Researcher: The target is a MATH domain-containing protein from Miscanthus: MAKPATRVPNSPDARDQNGPRHARLHVRGFSRLQEEQCGGGFVDSPAFAVAGLHWAIRYYPGSDDGDGERGHVGTFVRLLTEGVVARASVGLLLLDQTNGLADALIWDEHRTLFDAAASADSCTRGTGKLATRSELKGSRFVRGDCLMIECVLDDVCRDNRLK

The starting minibinder is: MEDFFPEEGELTPKQRLILEYRFLIYAFVRMAARKGDLDSEDIIELHAKMNDFLRKIVESGKFISPEEFAEELEKIAEEFLKEYFARKAAEQ

Co-folded model of the target and the binder:
């Protein structure tokens, strides 16, 4: 049996050794957050470490001016480490909470730049259109009024060109 | 229990295998993205195709080893890249 011809290591279980790094945000109280924080409020994950840098996931229950069911929720990954420039490939997924068979990769950006020294927008990457609230209500992605979002970071590297 | 993400140590062997498949899907999607320099929309489409394969395996009940799953993902990625490159060439 030939092993996969990939850039992933020669281990059948690549996630344990050299694969992408991931973190999850449990958005509890999905409906309550929508009612209380739709006007620009947000929820942050705890900080997590990848490649010696610190990151967080930020969720916006009302990320645009849309009202009611047509409004969007949004999610962004933030580089928290100050004074650095980094590159990473970033993916954002909605996790299937029923049986794990239909997770949805919603947003992905290849080798994007995080420049913590430039501006707040330069140290965040993601989408204000993760999904509409109507798409999430009653979906496989929301269970027990909890929405689970996963951030996957890959090929994280620091760029030491300080400004 | 209806929650697929129970606390650590509660996963059945089947659930652990499904998680291994999901990890492989993203690893192969990322590898293909590099090989083809894919944009975000193509990356998302490829993930959906590989996830559809996972769903069919589970619905059939005929589970395969992670190694066999990876071999099938490689085929899916190769076919996707062939179609992608053919499309790009036709746009020239």
């Amino acid at each position: 049996m030939a092993k996969p011809a990939t850039r992933v290591p020669n281990s059948p279980d690549a996630r344990d050794q050299n694969g992408p790094r991931h973190a999850r945000l449990h958005v509890r109280g999905f409906s309550r957050l929508q009612e209380e924080q739709c006007g620009g409020g947000f929820v942050d994950s705890p900080a997590f470490a990848v490649a010696g840098l610190h990151w967080a996931i930020r969720y916006y229950p009302g990320s645009d001016d849309g009202d009611g069911e047509r409004g969007h929720v949004g999610t962004f990954v933030r580089l928290l480490t100050e004074g650095v420039v980094a590159r990473a490939s970033v993916g954002l997924l909605l996790l299937d909470q029923t049986n794990g068979l239909a997770d949805a990769l919603i947003w992905d950006e290849h080798r994007t730049l995080f420049d913590a020294a430039a501006s707040a927008d330069s140290c965040t990457r993601g989408t204000g259109k993760l999904a509409t609230r109507s798409e999430l209500k009653g979906s496989r992605f929301v269970r027990g009024d909890c929405l689970m979002i996963e951030c996957v970071l890959d090929d994280v590297c620091r760029d030491n060109r300080l400004k | 229990m209806e929650d697929f993400f129970p606390e650590e140590g509660e996963l059945t062997p089947k659930q652990r295998l499904i998680l291994e498949y999901r990890f492989l899907i993203y690893a192969f999607v990322r590898m293909a993205a590099r090989k083809g320099d894919l944009d975000s929309e193509d990356i998302i489409e490829l993930h959906a195709k590989m996830n559809d394969f996972l769903r069919k395996i589970v619905e059939s009940g005929k589970f395969i080893s992670p190694e066999e799953f990876a071999e099938e993902l490689e085929k899916i990625a190769e076919e996707f890249l062939k179609e992608y490159f053919a499309r790009k060439a036709a746009e020239q």

Modeller: All the structures and outcomes here are computed predictions, not measurements.

Researcher: The first design is Arg22Tyr. In the binder's first helix, Arg22 forms a salt bridge with target Asp103 but lies near the like-charged target Arg24.

Modeller: Predicted affinity is far lower, and no reliable binding arrangement emerges. The salt bridge probably matters more than any relief from repulsion.

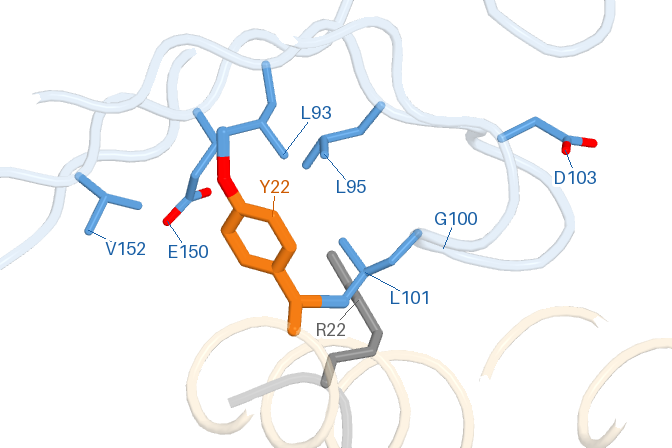
Arg22Tyr near target Asp103 and Glu150, with the old side chain gray, the new one orange and target residues blue. Dashes in these pictures mark polar contacts in a single prediction; the description keeps to bonds found in a majority of the models.

Researcher: What about Arg22Ile/Tyr26Phe/Ile43Leu/Glu74Asp? Besides Arg22's contacts, binder Tyr26 rests on target Pro20, Leu105 and Val152 and hydrogen-bonds to Asp108. Binder Ile43 meets that aspartate too, while Glu74 grazes target Pro4.

Modeller: A large predicted loss, with the binder's placement uncertain. Removing the arginine's charge and the tyrosine's hydroxyl may contribute, but the replacements cannot be separated.

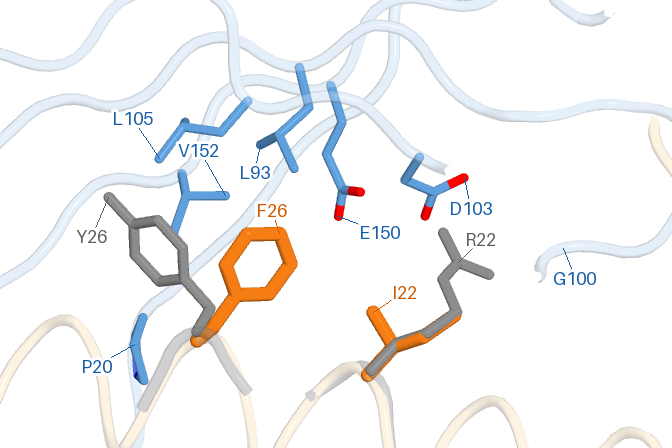
Tyr26Phe and Arg22Ile beside target Pro20, Asp103 and Leu105.

Researcher: And Phe4Leu? This residue in the binder's opening loop lies against target Asn99 and Gly100.

Modeller: It is expected to hurt. Leucine keeps only the Gly100 contact, the binder shifts, and its Asn51 loses a hydrogen bond to target Leu101's backbone. A flat ring probably covers this target loop better.

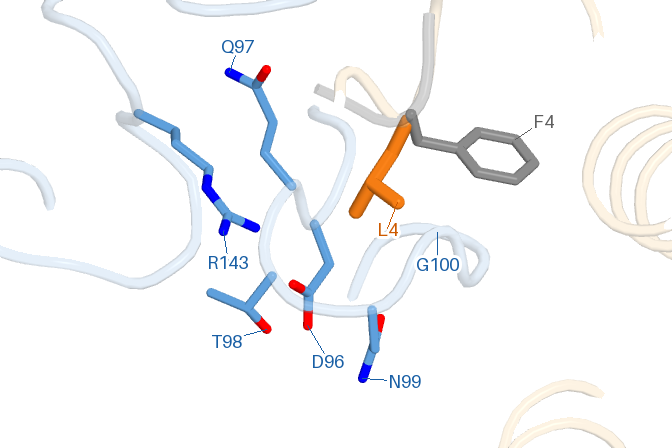
Phe4Leu beside target Asn99 and Gly100.

Researcher: Next is Phe23Glu/Ile25Thr/Ser40Ala/Ala48Lys. Binder Phe23 sits on target Gly19 and Pro20, and Ser40 hydrogen-bonds to target Asp108's backbone. Ile25 and Ala48 have no consistent target partners.

Modeller: Predicted affinity is much higher, so this becomes the parent sequence. Glu23 hydrogen-bonds to target His22, Ala40 brushes target Trp107, and Thr25 and Lys48 still lack partners. The binder repositions: its Arg22 trades target Asp103 for Glu150, and its Tyr26 leaves target Leu105 and Asp108 for Trp107. The new fit may explain the gain, though no single replacement can be credited.

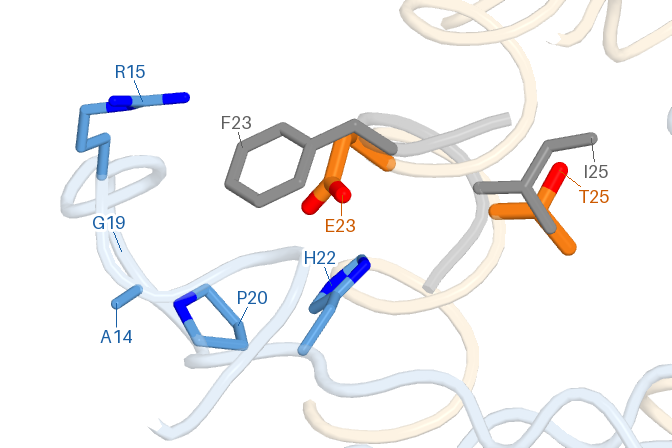
Phe23Glu and Ile25Thr with target Gly19, Pro20 and His22.

Researcher: How does Met1Leu/Arg22Met/Glu23Asp/Tyr26Phe fare? Binder Met1 contacts target Thr98, Arg140 and Arg143. The other three engage target Glu150, His22, and Trp107 with Val152, respectively.

Modeller: It is computed to be strongly unfavorable. The binder moves, and although Phe26 retains its packing, Leu1, Met22 and Asp23 make only glancing contacts. The lost salt bridge and hydrogen bonds are plausible causes.

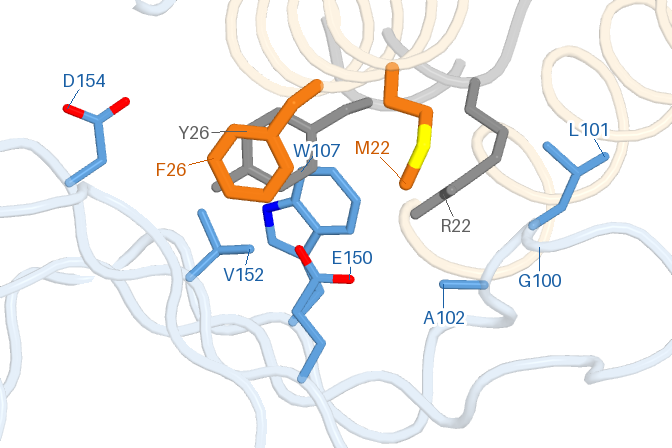
Tyr26Phe and Arg22Met near target Trp107, Glu150 and Val152.

Researcher: Take Arg22His alone. The arginine pairs with target Glu150 and hydrogen-bonds to Gly100's backbone.

Modeller: Predicted affinity falls sharply. Histidine preserves that hydrogen bond and touches target Gly100 and Leu101, but makes no salt bridge. The position seems to need a long, positively charged side chain.

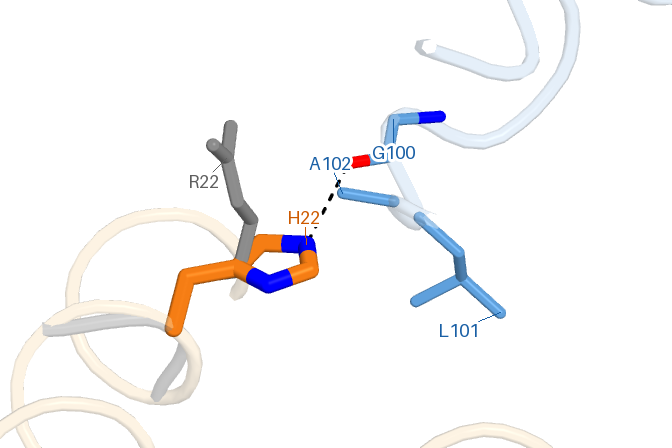
Arg22His beside target Gly100, Leu101 and Ala102.

Researcher: What of Phe4Ile/Glu7Met/Glu23Ile/Val58Ile? Binder Phe4 covers target Asn99 and Gly100 and shares a backbone hydrogen bond with Gln97. Glu23 bonds to target His22, Glu7 skims target Arg28, and Val58 skims target Asn99 and Leu101.

Modeller: The predicted loss is large, and no dependable complex forms. Losing the ring, as with Phe4Leu, could be part of it, as could losing Glu23's polar tip.

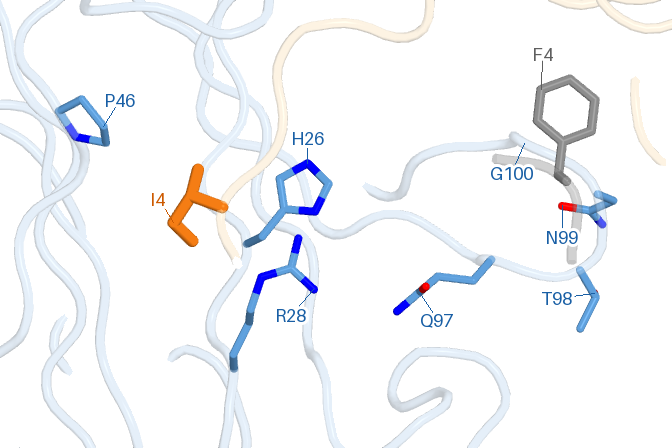
Phe4Ile near target Gln97, Asn99 and Gly100.

Researcher: And Asn51Asp? From the binder's second helix, the asparagine now hydrogen-bonds to target Ala102's backbone.

Modeller: Predicted affinity is lower. The bond disappears, and Asp51 sits near negatively charged target Asp103. Aspartate lacks the amide's hydrogen-bond donor and probably adds repulsion.

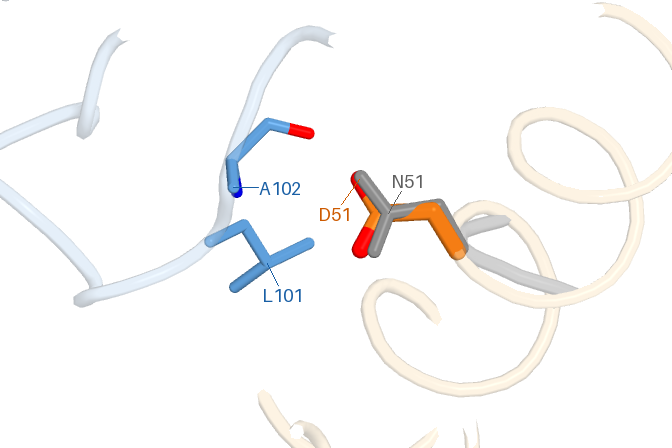
Asn51Asp beside target Leu101 and Ala102.

Researcher: Consider Met1Asp/Asp3Glu/Val29Glu/Asn51Pro. Binder Met1 and Asp3 both engage target Arg143, the latter through a salt bridge. Val29 leans on target Trp107, and Asn51 bonds to target Ala102.

Modeller: This is expected to hurt badly, leaving the docking unresolved. Proline may disrupt the helix, and glutamate may suit the tryptophan's face poorly, but neither is tested alone.

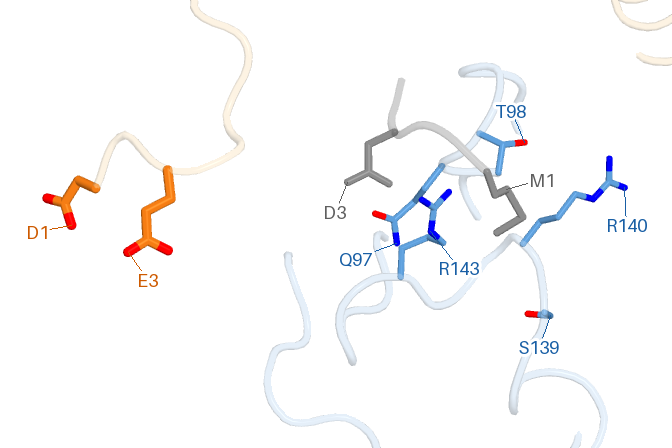
Met1Asp and Asp3Glu near target Thr98, Arg140 and Arg143.

Researcher: What happens with Asp3Gly/Phe5His/Arg22Gln/Glu23Val? Binder Phe5 nestles against target Arg24, Leu95, Gly100 and Met148. The others bond to target Arg143, Glu150 and His22, respectively.

Modeller: Predicted affinity is far lower. The binder shifts, its opening loop moving to target residues Leu25 through Arg28. Gln22 makes only faint contact, and Val23 none that persists. The loop's new contacts apparently cannot make up for two lost salt bridges and its former packing.

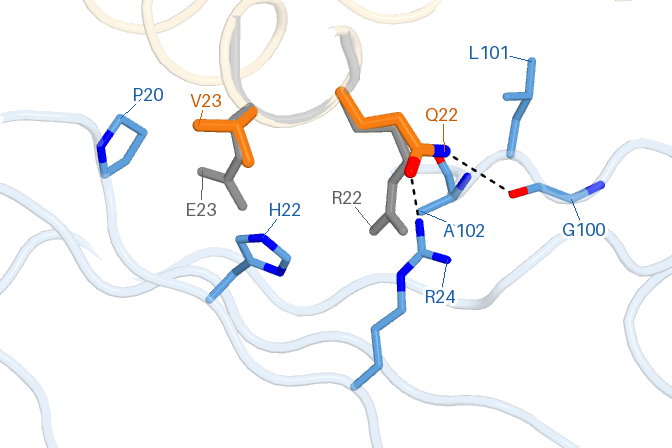
Arg22Gln and Glu23Val near target His22, Arg24 and Gly100.

Researcher: Then Phe4Tyr/Arg22Gly/Glu23Asp/Ala40Val? These binder positions meet the target's loop around Asn99, its Glu150, its His22 and, lightly, its Trp107.

Modeller: A heavy predicted loss, without a trustworthy placement. Glycine removes the salt-bridging side chain and tends to destabilize helices, so this says little about Tyr4 itself.

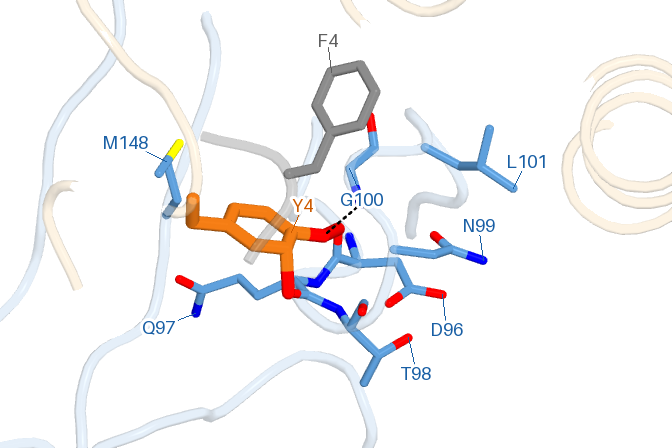
Phe4Tyr beside target Gln97, Asn99 and Gly100.

Researcher: How about Asp3Asn/Phe4Val/Phe5Tyr/Ala33Ile? The first three hold the binder's loop against target Arg143, Asn99 and the Leu95 patch, while Ala33 touches target Glu109.

Modeller: It is computed to be very unfavorable, with no well-defined complex. Losing Asp3's charge and Phe4's ring together might loosen the loop, though the cause is uncertain.

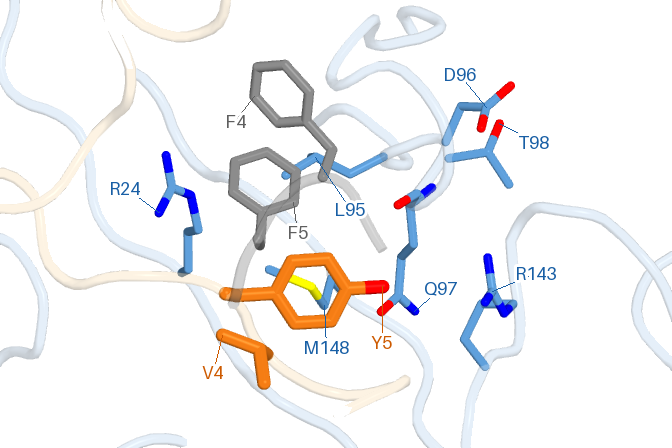
Phe5Tyr and Phe4Val near target Leu95, Gln97 and Met148.

Researcher: And Arg30Lys? In the binder's first helix, the arginine touches target Trp107 and forms salt bridges with Glu109 and Asp154.

Modeller: That brings a predicted gain and becomes the parent sequence. Lysine gives up Trp107, keeps both salt bridges and adds one with target Asp155. Binder Tyr26 and Asp37 gain hydrogen bonds to target Asp154 and His110, respectively. The compact charged tip may fit this acidic cluster better.

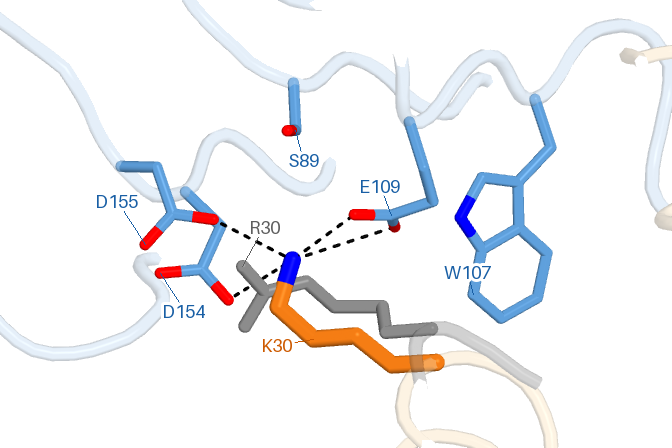
Arg30Lys among target Trp107, Glu109, Asp154 and Asp155.

Researcher: What about Asp3Thr/Glu7Asp/Ile44Leu/Leu54Glu? Binder Asp3 pairs with target Arg143, and Glu7 has no steady partner. Ile44 and Leu54 rest on target Ile106 and Leu101, respectively.

Modeller: Predicted affinity drops steeply, and the binder has no convincing position. Removing a salt bridge while putting a charge against a leucine could account for it.

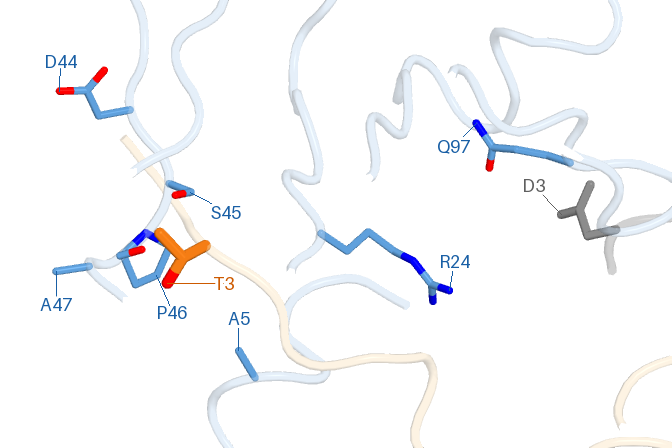
Asp3Thr with target Arg24, Pro46 and Gln97.

Researcher: Suppose Phe5Tyr comes alone, where the ring meets target Arg24, Leu95, Gly100 and Met148?

Modeller: Predicted affinity is essentially unchanged, and the parent sequence stays. Tyrosine keeps the same partners, although binder Met1 stops packing against target Arg143. The site seems to accommodate a hydroxyl without rewarding it.

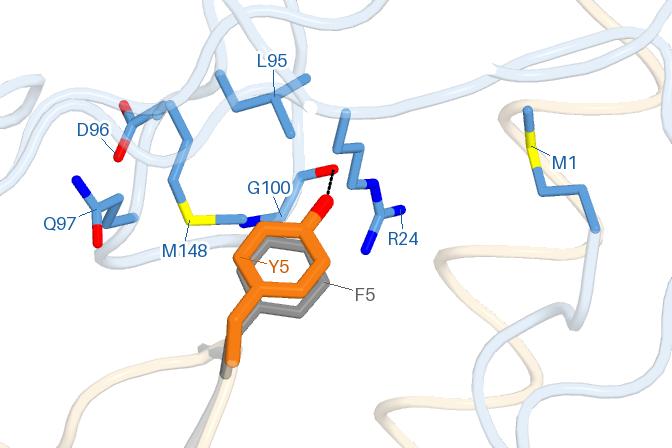
Phe5Tyr against target Arg24, Leu95 and Met148.

Researcher: And Asn51Ala, at the binder residue that hydrogen-bonds to target Ala102's backbone?

Modeller: It is expected to hurt. Alanine only grazes Ala102, and binder Tyr26 switches its hydrogen bond from target Asp154 to Glu150. Since both uncharged alanine and aspartate give predicted losses, the amide's bond itself probably matters.

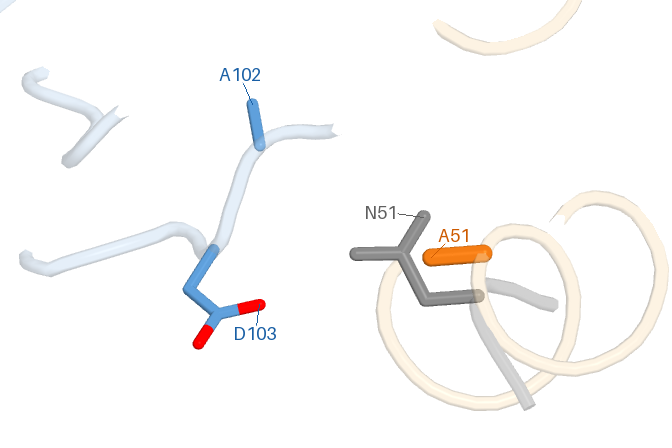
Asn51Ala beside target Ala102 and Asp103.

Researcher: Which design comes out best overall?

Modeller: The one carrying Phe23Glu/Ile25Thr/Arg30Lys/Ser40Ala/Ala48Lys, with a confidently modelled interface and far higher predicted affinity than the start: MEDFFPEEGELTPKQRLILEYRELTYAFVKMAARKGDLDAEDIIELHKKMNDFLRKIVESGKFISPEEFAEELEKIAEEFLKEYFARKAAEQ

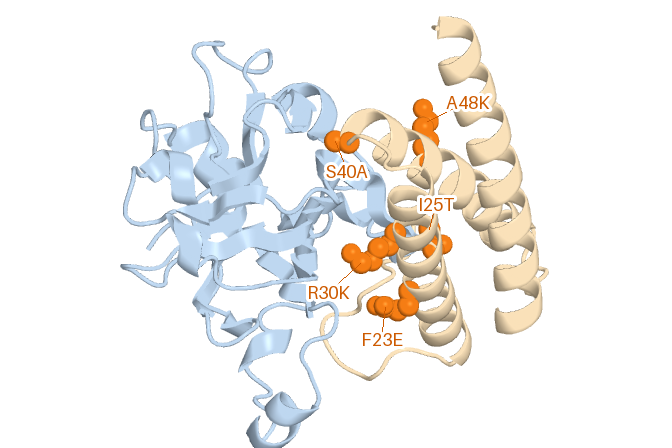
The final complex, with the target pale blue, the binder pale orange and the changed side chains as orange spheres.

Researcher: What does this target want from a binder?

Modeller: The predictions favor positive charges facing its acidic residues: Arg22 at target Glu150, and lysine over arginine at binder position 30, amid target Glu109, Asp154 and Asp155. They also favor phenylalanine at position 4 over the target's Asn99 loop, phenylalanine or tyrosine at 5 on its Leu95 patch, and an amide at 51 for its backbone.

Less directly supported are binder Asp3 at target Arg143, Tyr26 and Val29 on target Trp107, and hydrophobic Ile44 and Leu54 on target Ile106 and Leu101. Glu23 belongs to a group with a large predicted gain, but its own contribution is unresolved.

The predictions argue against removing Arg22's charge, trading Phe4's ring for an aliphatic side chain, or swapping Asn51's amide for a methyl group or an acid near target Asp103.